Minibinder variants against a bacterial PepSY-like protein

A tryptophan stood out from the β-sheet at the binding site, with leucine and valine nearby and a group of acidic side chains to one side. It belonged to the target, a bacterial putative beta-lactamase-inhibitor-like PepSY-like domain-containing protein, which was paired with a three-helix minibinder of 69 residues. All structures and changes in binding described here were computed, not measured.

Target sequence: MNTLKTLSTVVFSLLAFGVTTAQDEGLVPISTLPASAQSFIKQHFSANSIVSVWQDTEKGKVEDYTVLFADGTEIEFRADGNWKEVKSRNGQVSPKIVPTKITKYVHKNYPNVIVKEIKKERTKYEVDLSNGVELIFNLNGKFLKIDD

Starting binder sequence: WTEEERDTLLRALVVAAREINRLLAISPAAGERFFDESVEEQVGRGFDRDYTALVFAFILDQIEKRAKR

Predicted structure:
């Protein structure tokens, strides 16, 4: 009871005393996303599944956007609208997003394990599994190594 | 939830997330209590607990990502 009163007072005090510049890379409308990112989302998710869009800006330039979905999926997009990271807080990364060769490799070699996170880098995919194993693939989906 | 109700929740959680960053630097236990109490405050206003916690954790991650730069 008393702690809840303290929390409300602290939040109100921050607003009242002008935490004035804390919003330069914060919440933005869905329409702020690049058209290519919006198209990708429409292809893989329902229209009403977006919960929040966070724009990250550095030196007045957009660095990336991070989108949270209602199912706990989180997608990070580059400023150009291409995704660079997909993770799931509550389940697995959608198999439709993961390259087919990678999905097949995981199902064959880790039959009761799910993909929790996939990062697409310049030359490779990094895939984090639910058992803590991290796998590295080339951009064509060929397995390269387990990353300790 | 209406879009207006969701925006109200998101804005309140952004403010709370910044305070948690200060509290965690002083006392990790105080920061964790503030997180839980902030979630319960929104539940008391009618928001779903699991979604509130999900969104709150997401916002905290975004603020932490910026702070690491």
């Amino acid at each position: 009871m008393n702690t809840l009163k303290t929390l409300s007072t602290v939040v109100f005090s921050l607003l009242a005393f002008g935490v004035t510049t804390a919003q330069d890379e914060g919440l933005v409308p869905i329409s702020t996303l690049p058209a290519s990112a919006q198209s990708f989302i429409k292809q893989h998710f329902s229209a009403n599944s977006i919960v929040s869009v966070w724009q990250d800006t550095e030196k007045g330039k957009v660095e990336d956007y991070t989108v949270l979905f209602a199912d706990g999926t989180e997608i990070e997009f580059r400023a150009d609208g291409n995704w660079k990271e997909v993770k799931s807080r509550n389940g697995q990364v959608s198999p439709k997003i993961v390259p087919t060769k990678i999905t097949k490799y995981v199902h064959k070699n880790y039959p009761n394990v799910i993909v929790k996170e996939i990062k697409k880098e310049r030359t490779k995919y990094e895939v984090d599994l639910s058992n803590g194993v991290e796998l590295i693939f080339n951009l064509n989906g060929k397995f390269l190594k387990i990353d300790d | 939830w209406t879009e207006e109700e969701r925006d109200t929740l998101l804005r309140a959680l952004v403010v709370a997330a910044r305070e948690i960053n200060r509290l965690l630097a002083i006392s990790p236990a105080a920061g964790e209590r503030f997180f839980d109490e902030s979630v319960e405050e929104q539940v008391g206003r009618g928001f779903d607990r699991d979604y509130t916690a999900l969104v709150f954790a997401f916002i905290l991650d975004q603020i932490e990502k910026r702070a690491k730069r």

In the starting model, the binder's third helix lay across the sheet. Binder F58 sat among target S52, W54, T66, V67, L68 and E74, binder L54 met target L68, G72 and R89, and binder Q62 and I63 leaned on the tryptophan, W54. Further along, binder K65 and R69 formed salt bridges with the acidic group. The first two helices reached the target's hydrophobic N-terminal helix. Each round mutated the running best and was compared with it.

In round 1, R6K left predicted binding about unchanged. Binder R6, in the first helix, had only grazed target I50 and V51, and lysine made no lasting contact. The exchange kept the positive charge and gave up little, which may explain the indifference. The starting design remained the running best.

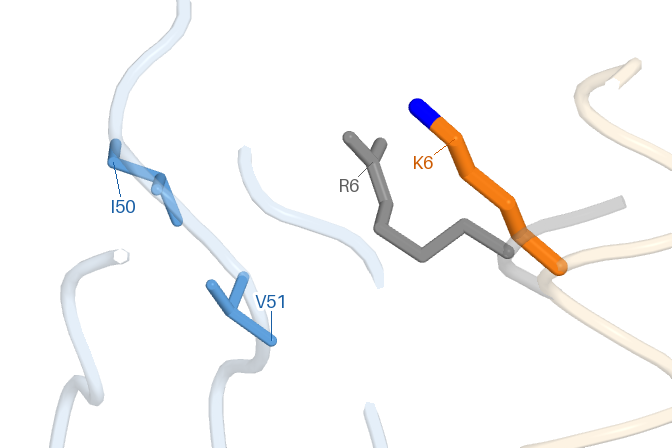
R6K beside target I50 and V51, with the old side chain in gray, the new one in orange and target residues in blue. In every panel, a dashed line is a polar contact in that particular model; the text counts only contacts that most of the models share.

In round 2, the binder was altered by I59H+R66K, and its modelled grip tightened. In the third helix, I59 had only brushed target W54, whereas histidine rested against it and hydrogen-bonded to target S52. Lysine at 66 kept arginine's hydrogen bond to the backbone of target T57 and added a salt bridge to target D56. Elsewhere, binder R45 gained contact with target F12, and binder V14 lost target L27. A polar ring suits a site between a tryptophan and a serine, as a cation suits the acidic patch, but neither mutation was tested alone. Both were carried forward.

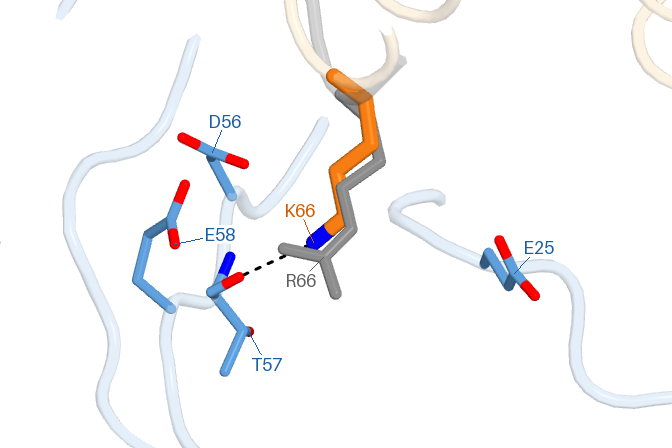
R66K with target E25, D56, T57 and E58.

For round 3, our model suggested that R33F severely hindered recognition of the target. Binder R33, in the second helix, had no consistent partner on the target, yet the variant could not be placed with confidence. The contacts did not explain this, although trading a charge for a hydrophobic ring might have disturbed the binder itself. The mutation was dropped.

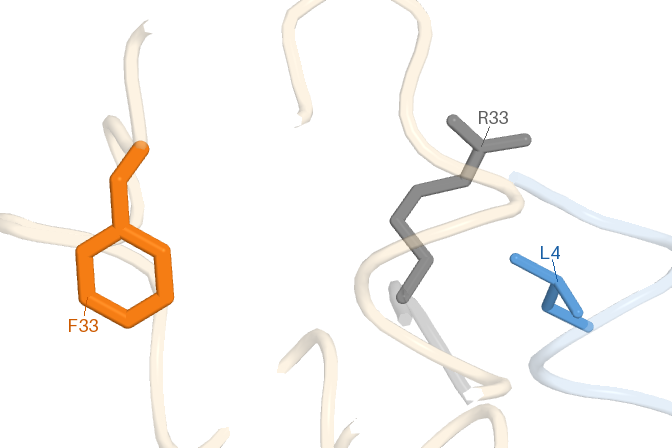
R33F, laid onto the earlier design's pose, with target L4.

With A30F applied in round 4, binding was predicted to be greatly reduced. Binder A30, about a turn from R33, also lacked a steady target contact, and again no reliable binding arrangement emerged. Phenylalanine may simply have been too large for the space around an alanine. A30 was kept.

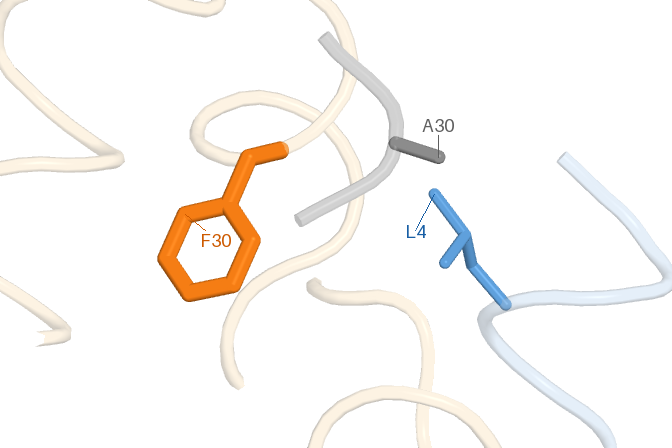
A30F, laid onto the earlier design's pose, with target L4.

In the L54Q+F58Y variant of round 5, computed recognition was far poorer. Both original binder residues had pressed against target L68 on the sheet, and without them the complex became uncertain. Glutamine and the tyrosine hydroxyl would both bring polar groups into close packing, where shedding water is costly unless hydrogen bonds repay it. The loss could not be assigned to either mutation alone, and neither was kept.

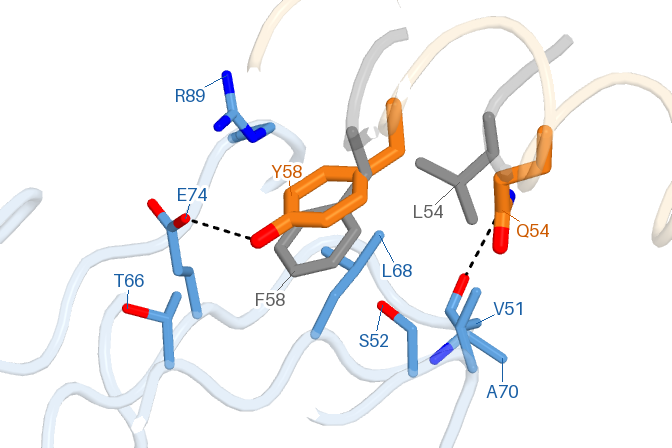
L54Q+F58Y with target V51, S52, T66, L68, A70, E74 and R89.

Under V14D+Y51W, in round 6, expected binding was essentially unaffected. Binder V14, in the first helix, had touched target D24 and W54. Aspartate retained only W54, perhaps because like charges kept it from D24. In the third helix, tryptophan at 51 lay against target V51 as tyrosine had. The binder shifted, its A12 moving from target L15 to F12 and its F58 losing target V67. The interface apparently absorbed the pair without benefit, and the running best stood.

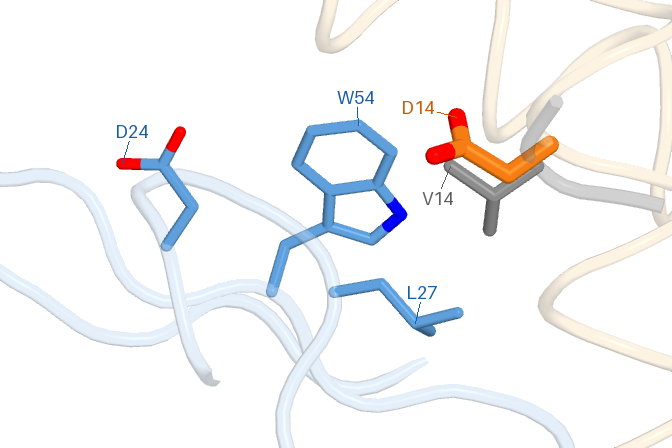
V14D with target D24, L27 and W54.

In round 7, F58V sharply weakened predicted binding. The binder's phenylalanine had spanned the sheet from target S52 and W54 across T66, V67 and L68 to E74, and the valine variant found no dependable placement. Valine is hydrophobic too, but it is short and less suited to a helix, so the position probably needed the ring's size and shape as well as its nonpolar character. F58 stayed.

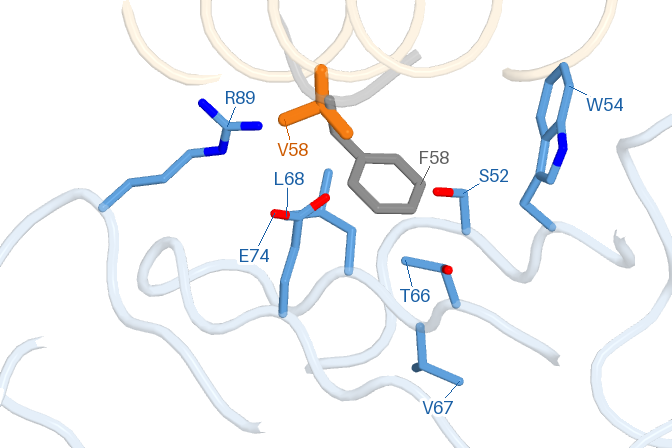
F58V with target S52, W54, T66, V67, L68, E74 and R89.

Round 8 altered the binder by V55A, which tightened its predicted grip. Valine and alanine alike only skimmed target V51 and L68 from the third helix. The differences lay elsewhere: binder L54 exchanged target R89 for A70, and binder L10 lost target L27 and S52. Alanine is smaller and favors helices more, so it may have let this helix settle better on the sheet. The variant became the running best.

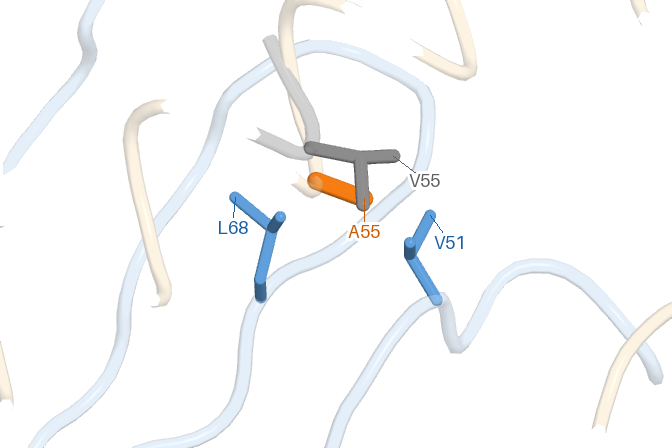
V55A with target V51 and L68.

In round 9, our model suggested that R6K, now on the updated binder, had little effect on recognition. Neither arginine nor lysine held a contact with the target, consistent with a position where these long cations were interchangeable. R6 was retained.

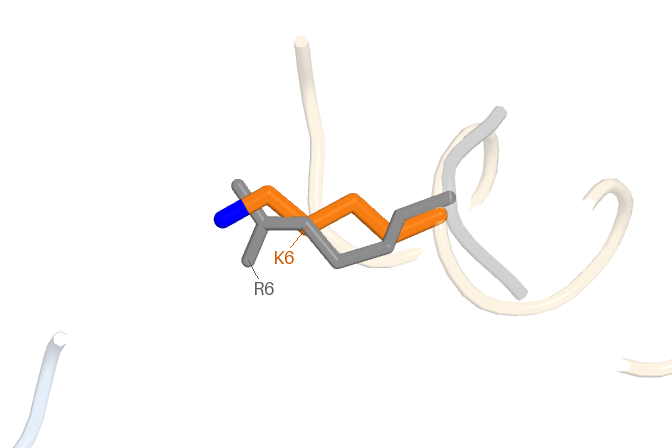
R6K, with no target residue close enough to be drawn.

With F34R+D61R applied in round 10, modelled binding fell steeply. Binder F34 had rested on target L4 and S8, while binder D61 had formed a salt bridge with target R89 despite lying near the like charge of target E74. The variant had no trustworthy bound structure. Reversing the charge at 61 could have turned that bridge into repulsion, and arginine at 34 would put a charge against a largely nonpolar helix. Either or both could have been responsible, and both were discarded.

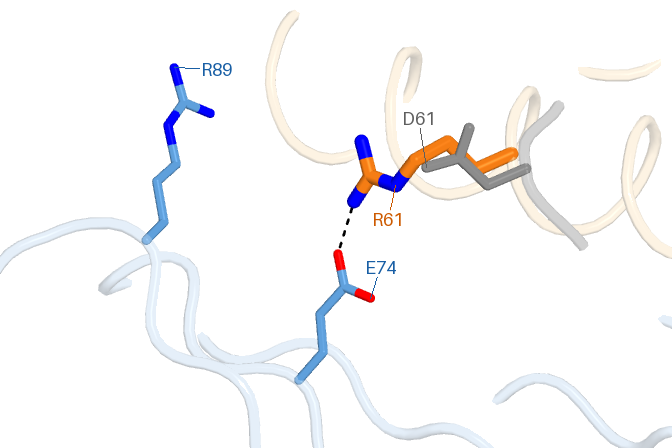
D61R with target E74 and R89.

In the R45V variant of round 11, predicted recognition was much poorer. Binder R45, in the second helix, had made only glancing contact with target F12 and S13, too little to explain why the variant could no longer be positioned reliably. A β-branched valine may have unsettled the helix. The running best was unchanged.

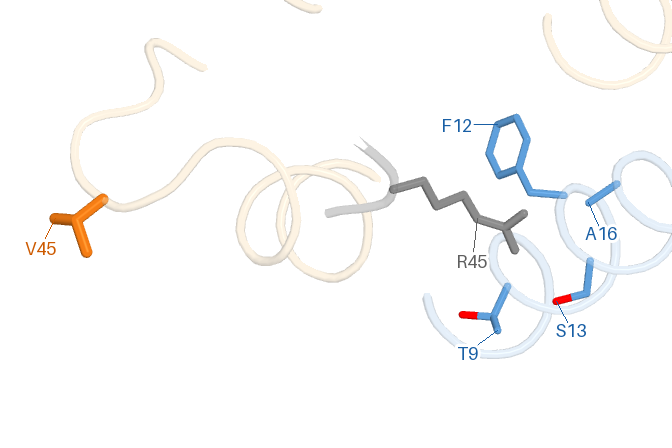
R45V, laid onto the earlier design's pose, with target T9, F12, S13 and A16.

Under I20V, in round 12, computed binding was far better. Neither side chain at this first-helix position kept contact with the target, so the interface offered no explanation. Removing a single carbon might have eased the packing between the binder's own helices. I20V was carried forward.

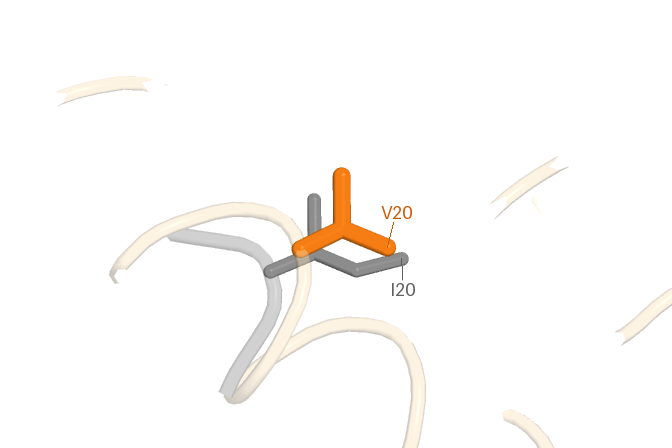
I20V, with no target residue close enough to be drawn.

In round 13, L10K+A12M weakened predicted binding. Binder L10 had lightly touched target L27 and V51, and lysine instead hydrogen-bonded to the V51 backbone, while binder R6 lost its own bond to that backbone. Methionine at 12 lay against target F12 and L15, where alanine had scarcely reached L15. New contacts thus did not mean a better design. A charge beside nonpolar residues may have cost more than they returned, though the mutations were not separated. Neither was kept.

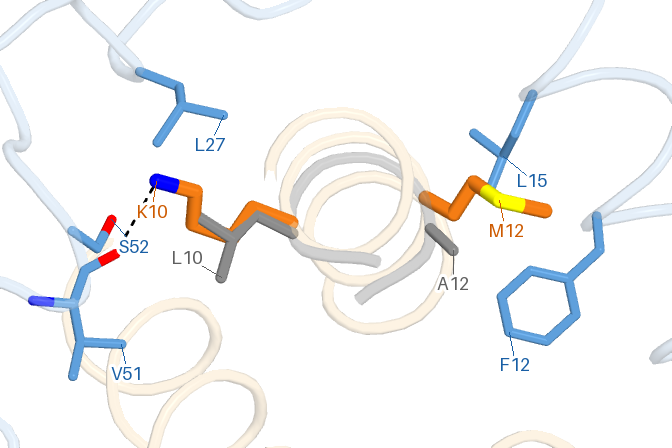
L10K+A12M with target F12, L15, L27, V51 and S52.

The binder was altered by R6W in round 14, and its modelled grip loosened. Tryptophan hydrogen-bonded to the backbone of target V51 just as arginine had, so the contacts did not account for the decline. Since lysine had been tolerated, the position may have preferred a flexible, charged side chain to a bulky ring. R6 again stayed.

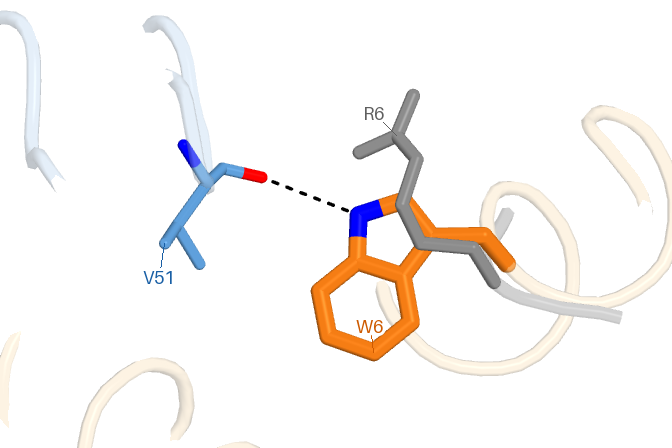
R6W with target V51.

For round 15, our model suggested that F34L left recognition much as it was. Binder F34 had lain against target L4 and L7, whereas leucine made no persistent contact, and binder V15 also lost target L15. These contacts with the N-terminal helix therefore seemed to contribute little, although that did not show whether a charge at 34 was acceptable. The mutation was not adopted.

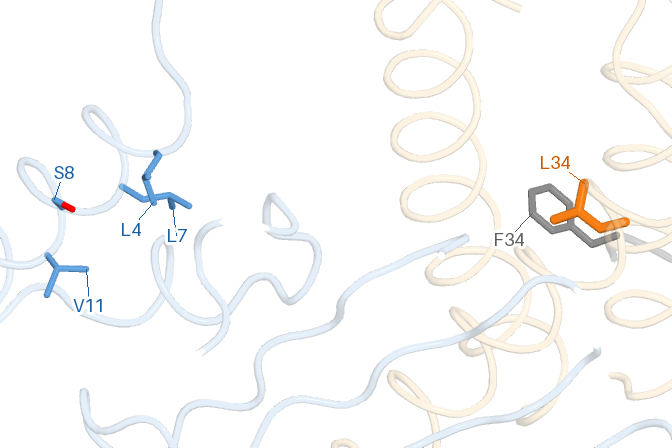
F34L with target L4, L7, S8 and V11.

With R45V applied to the newer running best in round 16, predicted binding was again greatly reduced. Binder R45 by then sat against target F12, and the valine variant once more lacked a credible placement. Lost packing may have contributed, but the same result had appeared when that contact was slight, which hinted at a role in the binder's own structure. Arginine was retained.

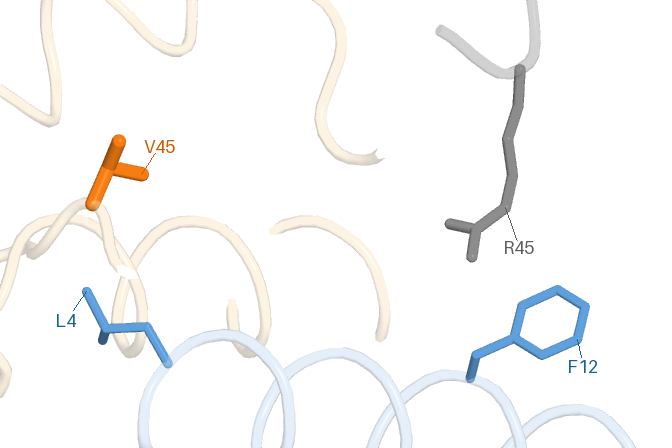
R45V, laid onto the earlier design's pose, with target L4 and F12.

In the W1M variant of round 17, computed recognition was better. Neither residue, in the loop at the binder's N-terminus, engaged the target steadily, so the contacts left the gain unexplained. W1M was kept.

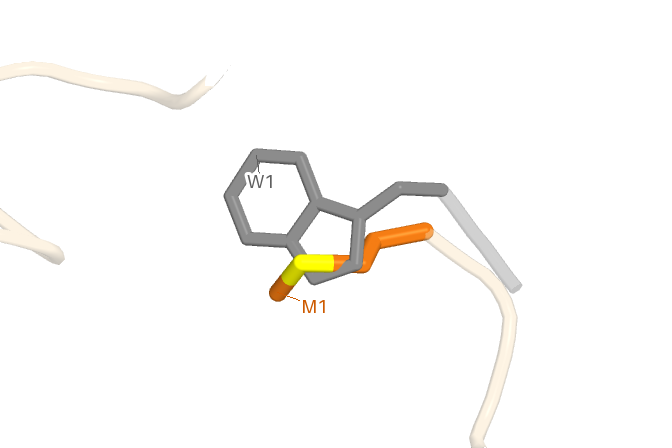
W1M, with no target residue close enough to be drawn.

The best design overall carried W1M+I20V+V55A+I59H+R66K. It was predicted to bind far better than the start, and its interface was modelled with confidence.

Final binder sequence: MTEEERDTLLRALVVAAREVNRLLAISPAAGERFFDESVEEQVGRGFDRDYTALAFAFHLDQIEKKAKR

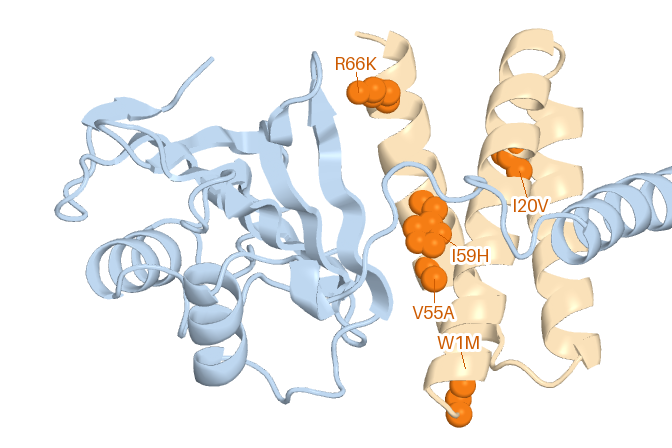
The final complex, with the target in pale blue, the binder in pale orange and the side chains that differ from the start as orange spheres.

Taken together, the predictions favored a binder whose third helix laid a nonpolar face on the target's sheet. That meant phenylalanine at binder position 58, reaching target W54 and L68, and leucine at 54 against target L68, A70 and G72, with a small alanine at 55. Binder V14, H59, Q62 and I63 surrounded target W54, and the histidine also bonded to target S52. Beyond this patch, the favored design matched charges: binder K65, K66 and R69 faced target E76, D56 and E58, binder D61 paired with target R89, and binder R11 with target D24. The predictions also favored arginine at binder position 45, beside target F12, and, away from the interface, valine at 20 and methionine at 1.

The changes to avoid in the binder, according to the same predictions, were valine at 58 or 45 and large aromatic rings at 6, 30 or 33, even where the original residue hardly met the target. Also disfavored, though tested only as pairs, were added polarity at 54 and 58, arginines at 34 and 61, and lysine at 10 with methionine at 12.